# Designing a minibinder against the nucleoid-associated protein CMQ51_06475

The target's chain ends in a phenylalanine, the last residue of a greasy, proline-rich tail that forms the binding site together with neighboring helices. The protein is CMQ51_06475, a nucleoid-associated protein from unclassified Gammaproteobacteria, and the sequence here may be one domain of it.

Target sequence: MKELGKMLRQAKEMQNNVKNTQKELEKTIINAESKNGFIKLEISCSHKIKSISIEDESLQDKIQLEKCFIEAFNDANKKIDKETKSKMSGVAGGILPPNFKLPF

Starting binder, 81 residues in three helices: SYVEEAAKGATAAEMERVLRELKELIDAVIRRIKEVMKSLGDPKARLELRLLRFHLRILTSLYRGLKIVFERRRREEAAAN

Co-folded model of the target and the binder:
């Protein structure tokens, strides 16, 4: 019985942990870049862009510039997704045992 | 499963109480989701929705798992009579 009560308590605590995780993700800055590094982004896990850096080399060719932006934004999306899942796993893992399968 | 291990030694009455409380949590999360969906133009609301859906999926998994254990034990007790 105490194990079932512990499970319930952990489920109840998740509401506060969700709020805290949201606050952390809003403050978390991801550094993303094109493959050649000519375009660099700072972007929050809530998708707020903080800065863009463009190397002069990427300005020589419009098609190359567009390709670098695509690469940088795709890298950002990949890293944001990874970081968000990591923090969500930490919320559940701190409350639930490690063999509990997370519903991603 | 984690739910099966957590329910070892629990009475039917204890399992029913926990099922009821999990349902109350599920209902509360659903109400918050409906509220948040009114503001989806806000990136903060979209992030909260993702986290609430994650929370709801965990609660639903726990509820369904315990419901299965509860129903199985009830059938086994009936068959033993």
């Amino acid at each position: 019985m105490k194990e079932l009560g512990k499970m319930l308590r952990q489920a109840k605590e998740m509401q506060n942990n969700v709020k805290n995780t949201q606050k952390e993700l809003e403050k978390t800055i991801i550094n993303a870049e094109s493959k050649n590094g000519f375009i660099k982004l700072e972007i929050s896990c809530s998708h707020k862009i903080k800065s863009i850096s463009i190397e002069d080399e990427s300005l020589q060719d419009k098609i190359q510039l567009e390709k670098c932006f695509i690469e940088a934004f795709n890298d950002a999306n990949k890293k944001i997704d990874k970081e968000t899942k990591s923090k969500m796993s930490g919320v559940a893992g701190g409350i639930l045992p490690p063999n509990f399968k997370l519903p991603f | 499963s984690y739910v099966e291990e957590a329910a070892k030694g629990a009475t039917a009455a204890e399992m029913e109480r926990v099922l009821r409380e999990l349902k109350e949590l599920i209902d509360a999360v659903i109400r918050r989701i409906k509220e948040v969906m009114k503001s989806l133009g806000d990136p903060k609301a979209r992030l909260e929705l993702r986290l609430l859906r994650f929370h709801l999926r965990i609660l639903t998994s726990l509820y369904r798992g315990l419901k299965i254990v509860f129903e199985r034990r009830r059938r086994e007790e009936a068959a033993a009579n």

Nothing was measured in a lab: every structure and effect came from computational prediction. Each candidate was compared with the parent sequence, the best design up to then. Substituted residues are always the binder's, and the partners they touched are the target's.

## A6G, E21L, E48Y

A6 packed on the target's E3 and made a backbone hydrogen bond with L4. E21 touched L8 and formed a salt bridge with K12, while E48 rested on Q22. After these substitutions, the interface was plausibly much less stable.

L21 kept L8 and Y48 added V18, but G6 lost the hydrogen bond and only grazed the target. Flexible glycine may have loosened helix 1.

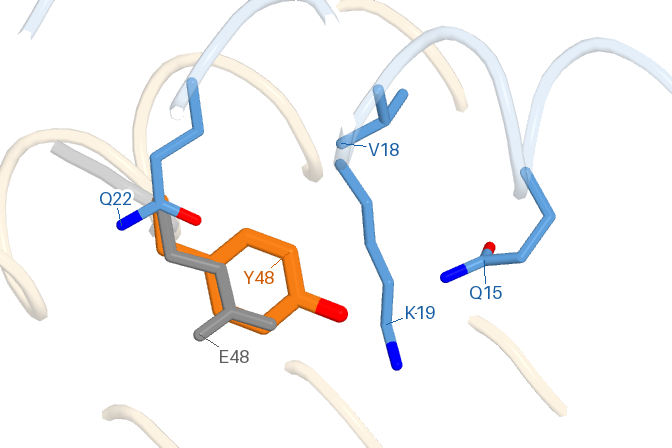
E48Y near the target's Q15, V18, K19 and Q22, with the old side chain gray, the new one orange and target residues blue. Here and below, any dashes link polar atoms that lie close in one sampled model; the text follows the consensus of the predictions, so the two can differ.

## A6P, E14K, L66F

All three old residues met the target's N-terminus: A6 at E3 and L4, E14 at M1, and L66 at L4. With these substitutions, predicted engagement was severely impaired.

No reliable pose emerged. Proline is a reasonable suspect, since it disrupts helices and has no backbone NH to donate.

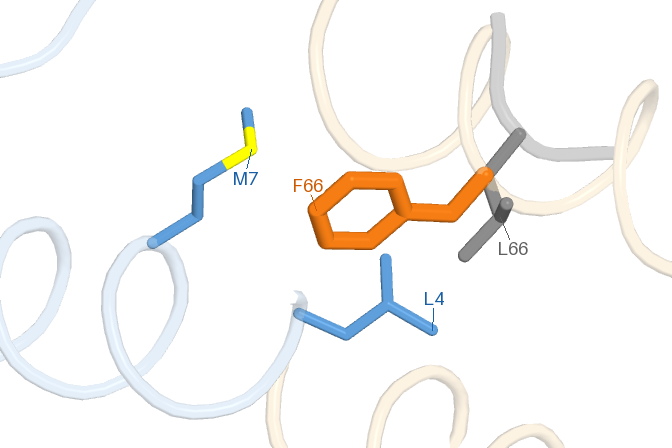
L66F beside the target's L4 and M7.

## E14Q, E48R, H55Q

E14 touched the target's M1, E48 touched Q22, and H55 lay against M14, Q15 and V18. Through these substitutions, predicted affinity rose, and the candidate became the parent sequence.

Q14 kept M1, R48 hydrogen-bonded to Q22, and Q55 kept M14 and V18. The binder's R32 now hydrogen-bonded to Q15. The new polar contacts may have helped, though no substitution was tested alone.

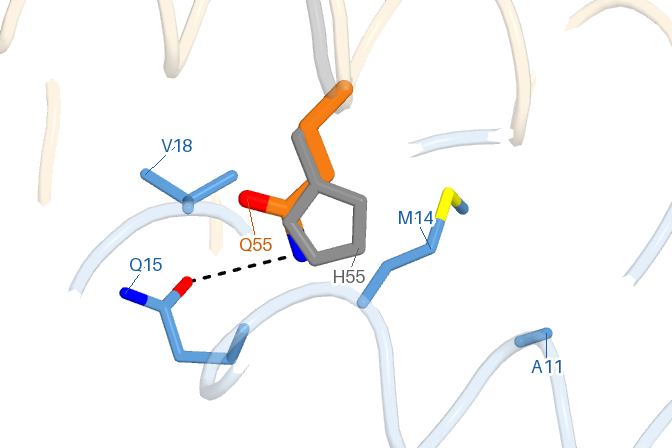
H55Q among the target's A11, M14, Q15 and V18.

## A10L, L47W, R50I, R57A

A10 touched the target's L4, and L47 packed on Q22, L25 and S46. R50 formed a salt bridge with D81, and R57 hydrogen-bonded to the backbone of P103. The set was predicted to strongly disfavor complex formation.

L10 added M1, W47 shifted to E26 and S46, and I50 and A57 hardly reached the target. Short nonpolar side chains probably could not replace the arginines' reach and polar bonds.

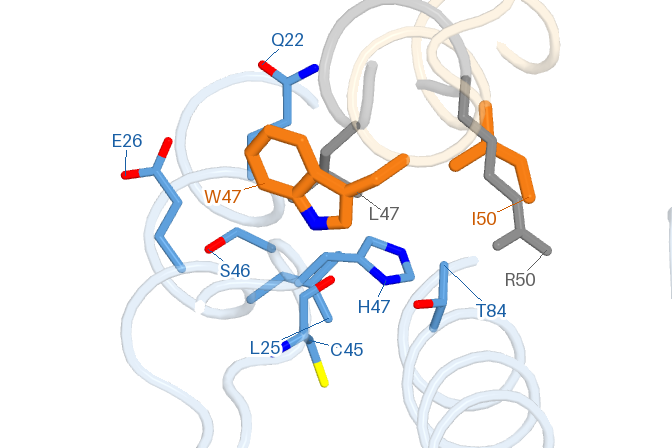
L47W and R50I with the target's Q22, L25, E26, C45, S46, H47 and T84.

## Y2F, S61M

Y2 packed on the target's M7, L96 and P97 and hydrogen-bonded to the backbone of I95, while S61 only brushed F100. The interface after both substitutions was plausibly more stable, and they were carried forward.

F2 lay against I95, L96, P97 and F100, and M61 also packed on F100. Both substitutions removed a hydroxyl, which likely suited this hydrophobic stretch of the tail.

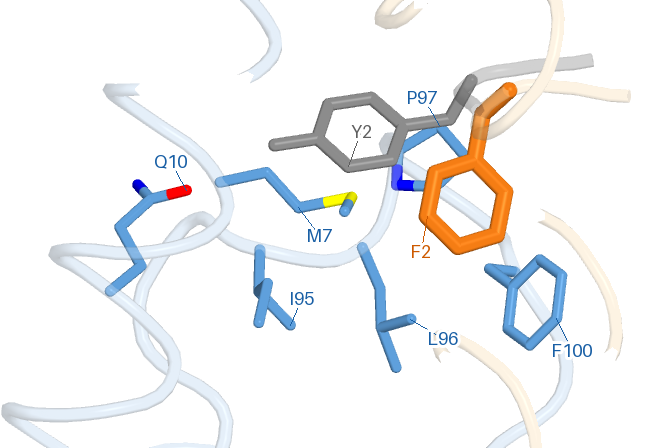
Y2F with the target's M7, Q10, I95, L96, P97 and F100.

## F2A, R50M, L66M

F2 covered the target's tail from I95 to F100, R50 paired with D81 and packed on T84 and M88, and L66 touched L4. When the binder took on these substitutions, modelled engagement was impaired.

Both methionines preserved the packing, but the salt bridge disappeared and A2 made no lasting contact. Losing the ring, the charge or both could explain the decline.

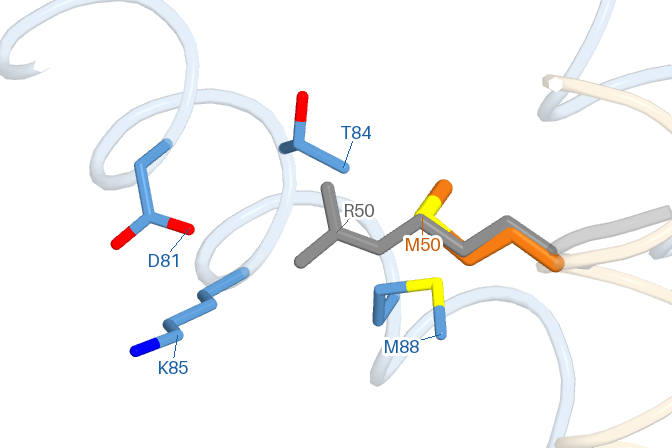
R50M near the target's D81, T84, K85 and M88.

## L22A, R32I

L22 packed on the target's L8, and R32 no longer had a consistent partner. With the binder modified this way, predicted affinity held steady, and the parent sequence stayed.

A22 only skimmed L8, and I32 skimmed Q15. Neither original side chain seemed essential, perhaps because other binder residues also covered L8.

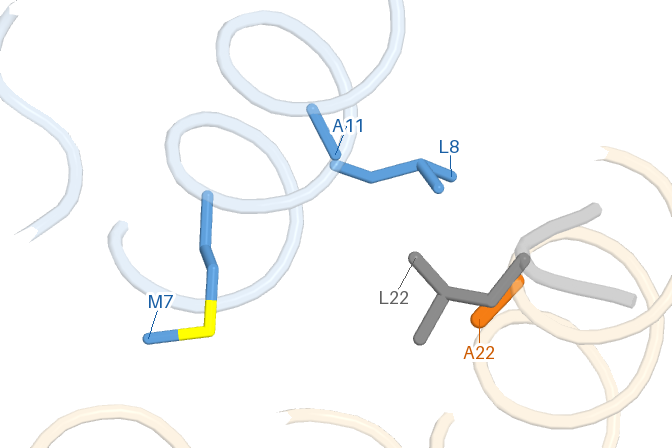
L22A beside the target's M7, L8 and A11.

## K44S, R48E, Q55Y

K44 touched the target's E26 and made a backbone hydrogen bond to Q22. R48 also bonded to Q22, and Q55 packed on M14 and V18. These substitutions likely left complex formation about the same and were not kept.

E48 lost its bond, but S44 bonded to Q22 and E26, and Y55 to the backbone of A11. Gains may have offset losses along this partly polar helix.

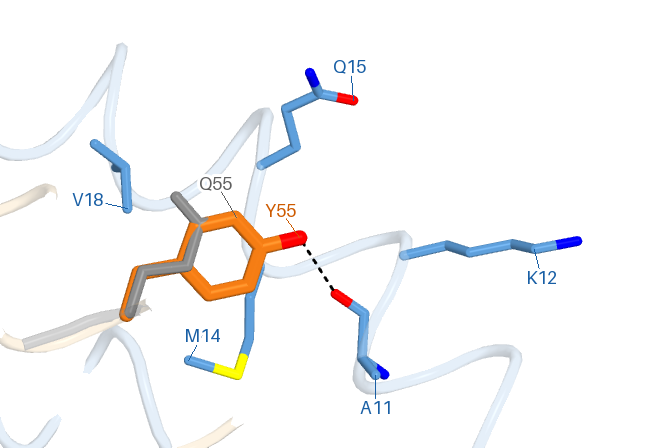
Q55Y with the target's A11, K12, M14, Q15 and V18.

## Q14K, E21A

Q14 grazed the target's M1 and L4, while E21 packed on L8 and paired with K12. The resulting interface was plausibly as stable as before, so the parent sequence remained.

K14 packed on L4, and A21 kept L8. The K12 salt bridge looked dispensable, although a new one between the binder's K44 and the target's E26 may have compensated.

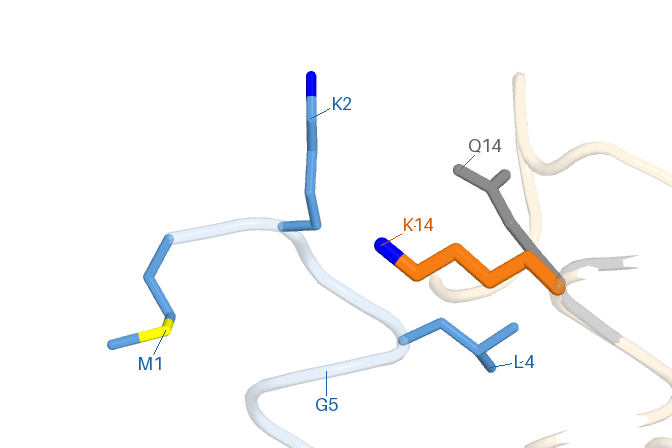
Q14K near the target's M1, K2, L4 and G5.

## A6G, L52I, F54Q, L62Y

A6 held its backbone bond to the target's L4, L52 brushed V18, and L62 packed on M7 and I95. F54 sat among M88, V91, L102, P103 and F104. With these substitutions, expected engagement was greatly impaired.

I52 and Y62 kept the same partners, but G6 again lost its bond and Q54 retained only M88 and F104. Polar glutamine was probably a poor filler for that hydrophobic pocket.

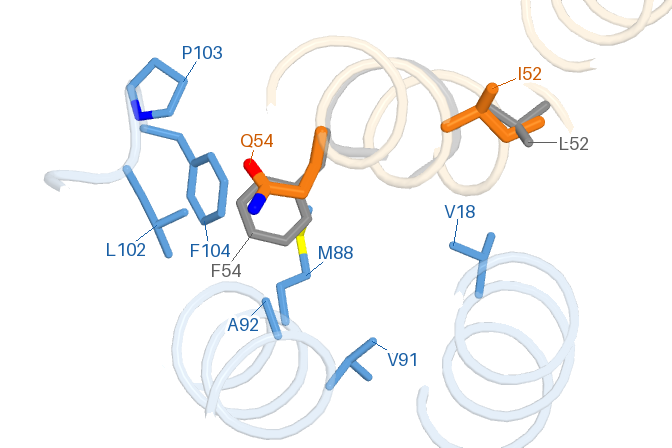
F54Q and L52I with the target's V18, M88, V91, A92, L102, P103 and F104.

## K8H, L47W, L51K

K8 barely reached the target's M1. L47 packed on Q22, L25 and S46, and L51 on V18, T21, Q22 and M88. Through these substitutions, predicted affinity fell sharply.

H8 had no steady partner, and W47 added hydrogen bonds to Q22 and E26. K51 left T21 and M88 for K19, while the binder's F2 lost much of the tail. A charge likely fitted badly in leucine's place, though W47 had also appeared in an earlier large loss.

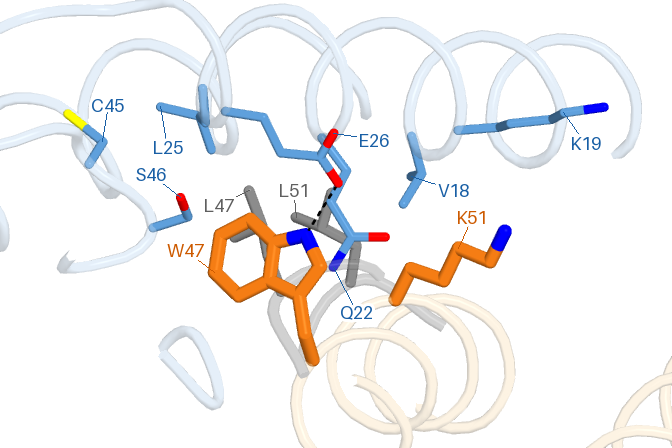
L47W and L51K with the target's V18, K19, Q22, L25, E26, C45 and S46.

## P43A, L51A, F54Y, L66K

P43 grazed the target's S46, L66 touched L4, and L51 and F54 both packed on M88 and nearby residues. This combination was predicted to heavily disfavor complex formation.

The complex could not be placed with confidence, so any reason is a guess. Shrinking L51 while adding a hydroxyl to F54 may have spoiled the central packing.

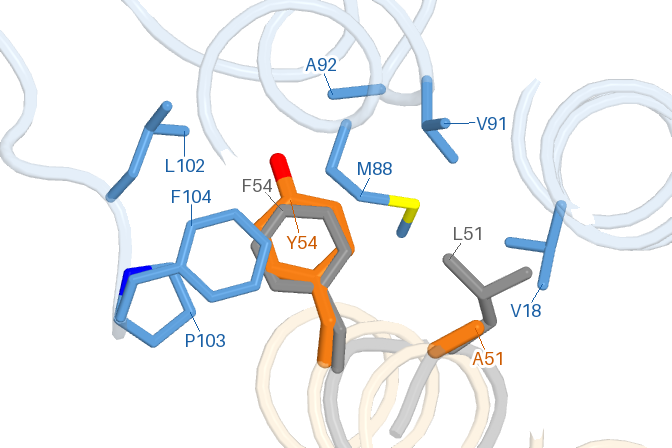
F54Y and L51A with the target's V18, M88, V91, A92, L102, P103 and F104.

## L22W, P43Y

L22 touched the target's L8, and P43 lightly met S46. After these substitutions, the interface was plausibly about as stable, and neither was adopted.

W22 spread over M7, L8, A11 and I95, and Y43 reached H47. However, the binder's V18 lost L8 and its L66 lost L4, so the bulk may simply have traded some contacts for others.

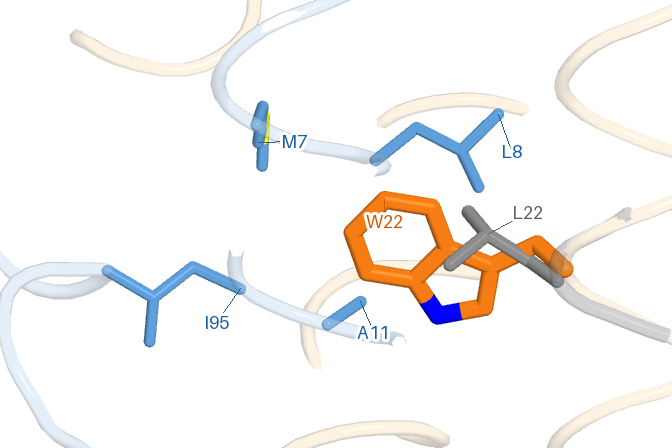
L22W among the target's M7, L8, A11 and I95.

## F54W, L59W, M61Y

F54 filled the pocket between the target's M88 and its C-terminus, L59 packed on A11 and M14, and M61 on F100. When the binder took on these larger rings, predicted engagement was badly impaired.

W54 gained T84 and K85 but lost V91 and F104. W59 bonded to the backbone of A11, and Y61 added P97. The binder's R57 and I58 lost tail contacts, suggesting that crowding displaced the tail.

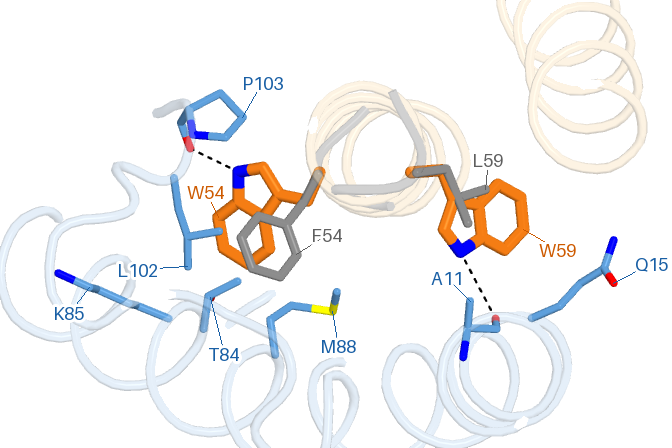
F54W and L59W with the target's A11, Q15, T84, K85, M88, L102 and P103.

## F2G, R48Q, R50Y, R57A

F2 packed on the target's tail, R48 bonded to Q22, R50 paired with D81, and R57 bonded to the backbone of F104. With these substitutions, computed affinity dropped steeply.

G2 merely brushed P97. Q48, Y50 and A57 still made packing contacts but none of the polar bonds. Since R48 had been replaced before without net harm, the other three were likelier causes.

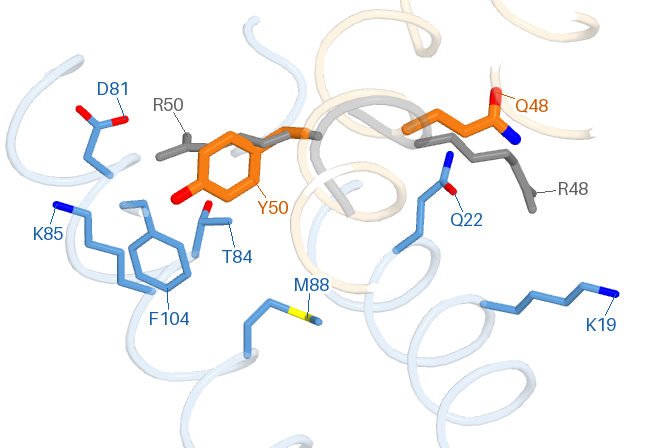
R50Y and R48Q with the target's K19, Q22, D81, T84, K85, M88 and F104.

## A10V, M15I, M37E, P43G

These residues were peripheral: A10 grazed the target's M1 and L4, M15 grazed L4, P43 grazed S46, and M37 had no stable contact. The substitutions likely favored complex formation, and this candidate became the parent sequence.

V10 packed on M1, and the binder's R46 gained H47, while I15, E37 and G43 made little or no contact. These small shifts did not clearly explain the gain.

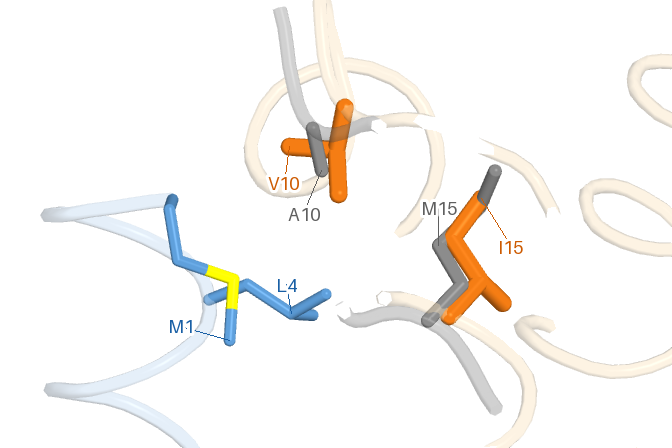
A10V and M15I beside the target's M1 and L4.

## L25A, R46N, L51M

The binder's L25 packed on the target's A11 and K12, R46 on H47, and L51 on V18, T21, Q22 and M88. The interface afterward was plausibly less stable.

A25 and N46 had no persistent contacts, and M51 lost V18. Thinner packing across these sites was the probable cost.

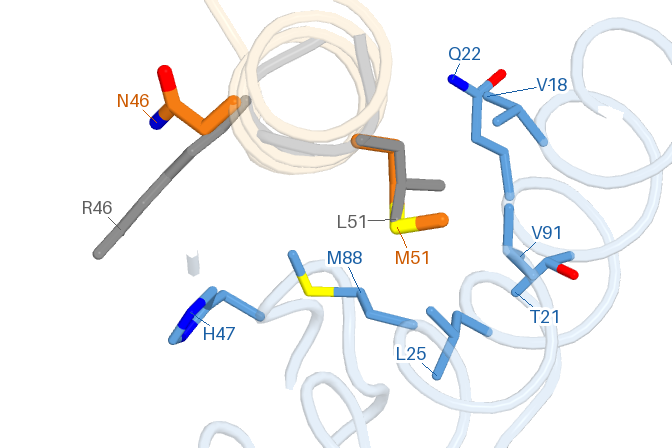
L51M and R46N with the target's V18, T21, Q22, L25, H47, M88 and V91.

## The final design

The best design carried Y2F, A10V, E14Q, M15I, M37E, P43G, E48R, H55Q and S61M. Its interface was confidently modelled and predicted to be far better than the starting one.

Final sequence: SFVEEAAKGVTAAQIERVLRELKELIDAVIRRIKEVEKSLGDGKARLRLRLLRFQLRILTMLYRGLKIVFERRRREEAAAN

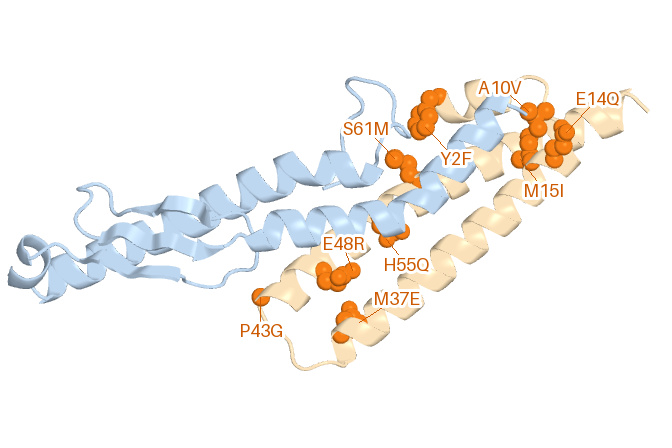
The final complex, with the target pale blue, the binder pale orange and side chains that differ from the start as orange spheres.

## What this target wants

The predictions favor a hydrophobic core on binder helix 3, with L47 and L51 against the target's long first helix and F54 between M88 and the tail. They favor arginine at binder positions 50 and 57, to pair with the target's D81 and bond to its C-terminal backbone.

The tail's L96, P97 and F100 appear to prefer nonpolar cover, supplied by the binder's F2 and M61. At the target's N-terminus, the models favor keeping the binder's A6 and its backbone bond to L4. Binder positions 14, 21, 22, 32, 44, 48 and 55 looked more forgiving.

Substitutions always came in groups, so individual blame is uncertain. Still, the predictions argue against glycine or proline at binder position 6, tiny residues at 2, tryptophan at 47, losing either key arginine, and replacing L51 or F54, even with similar side chains.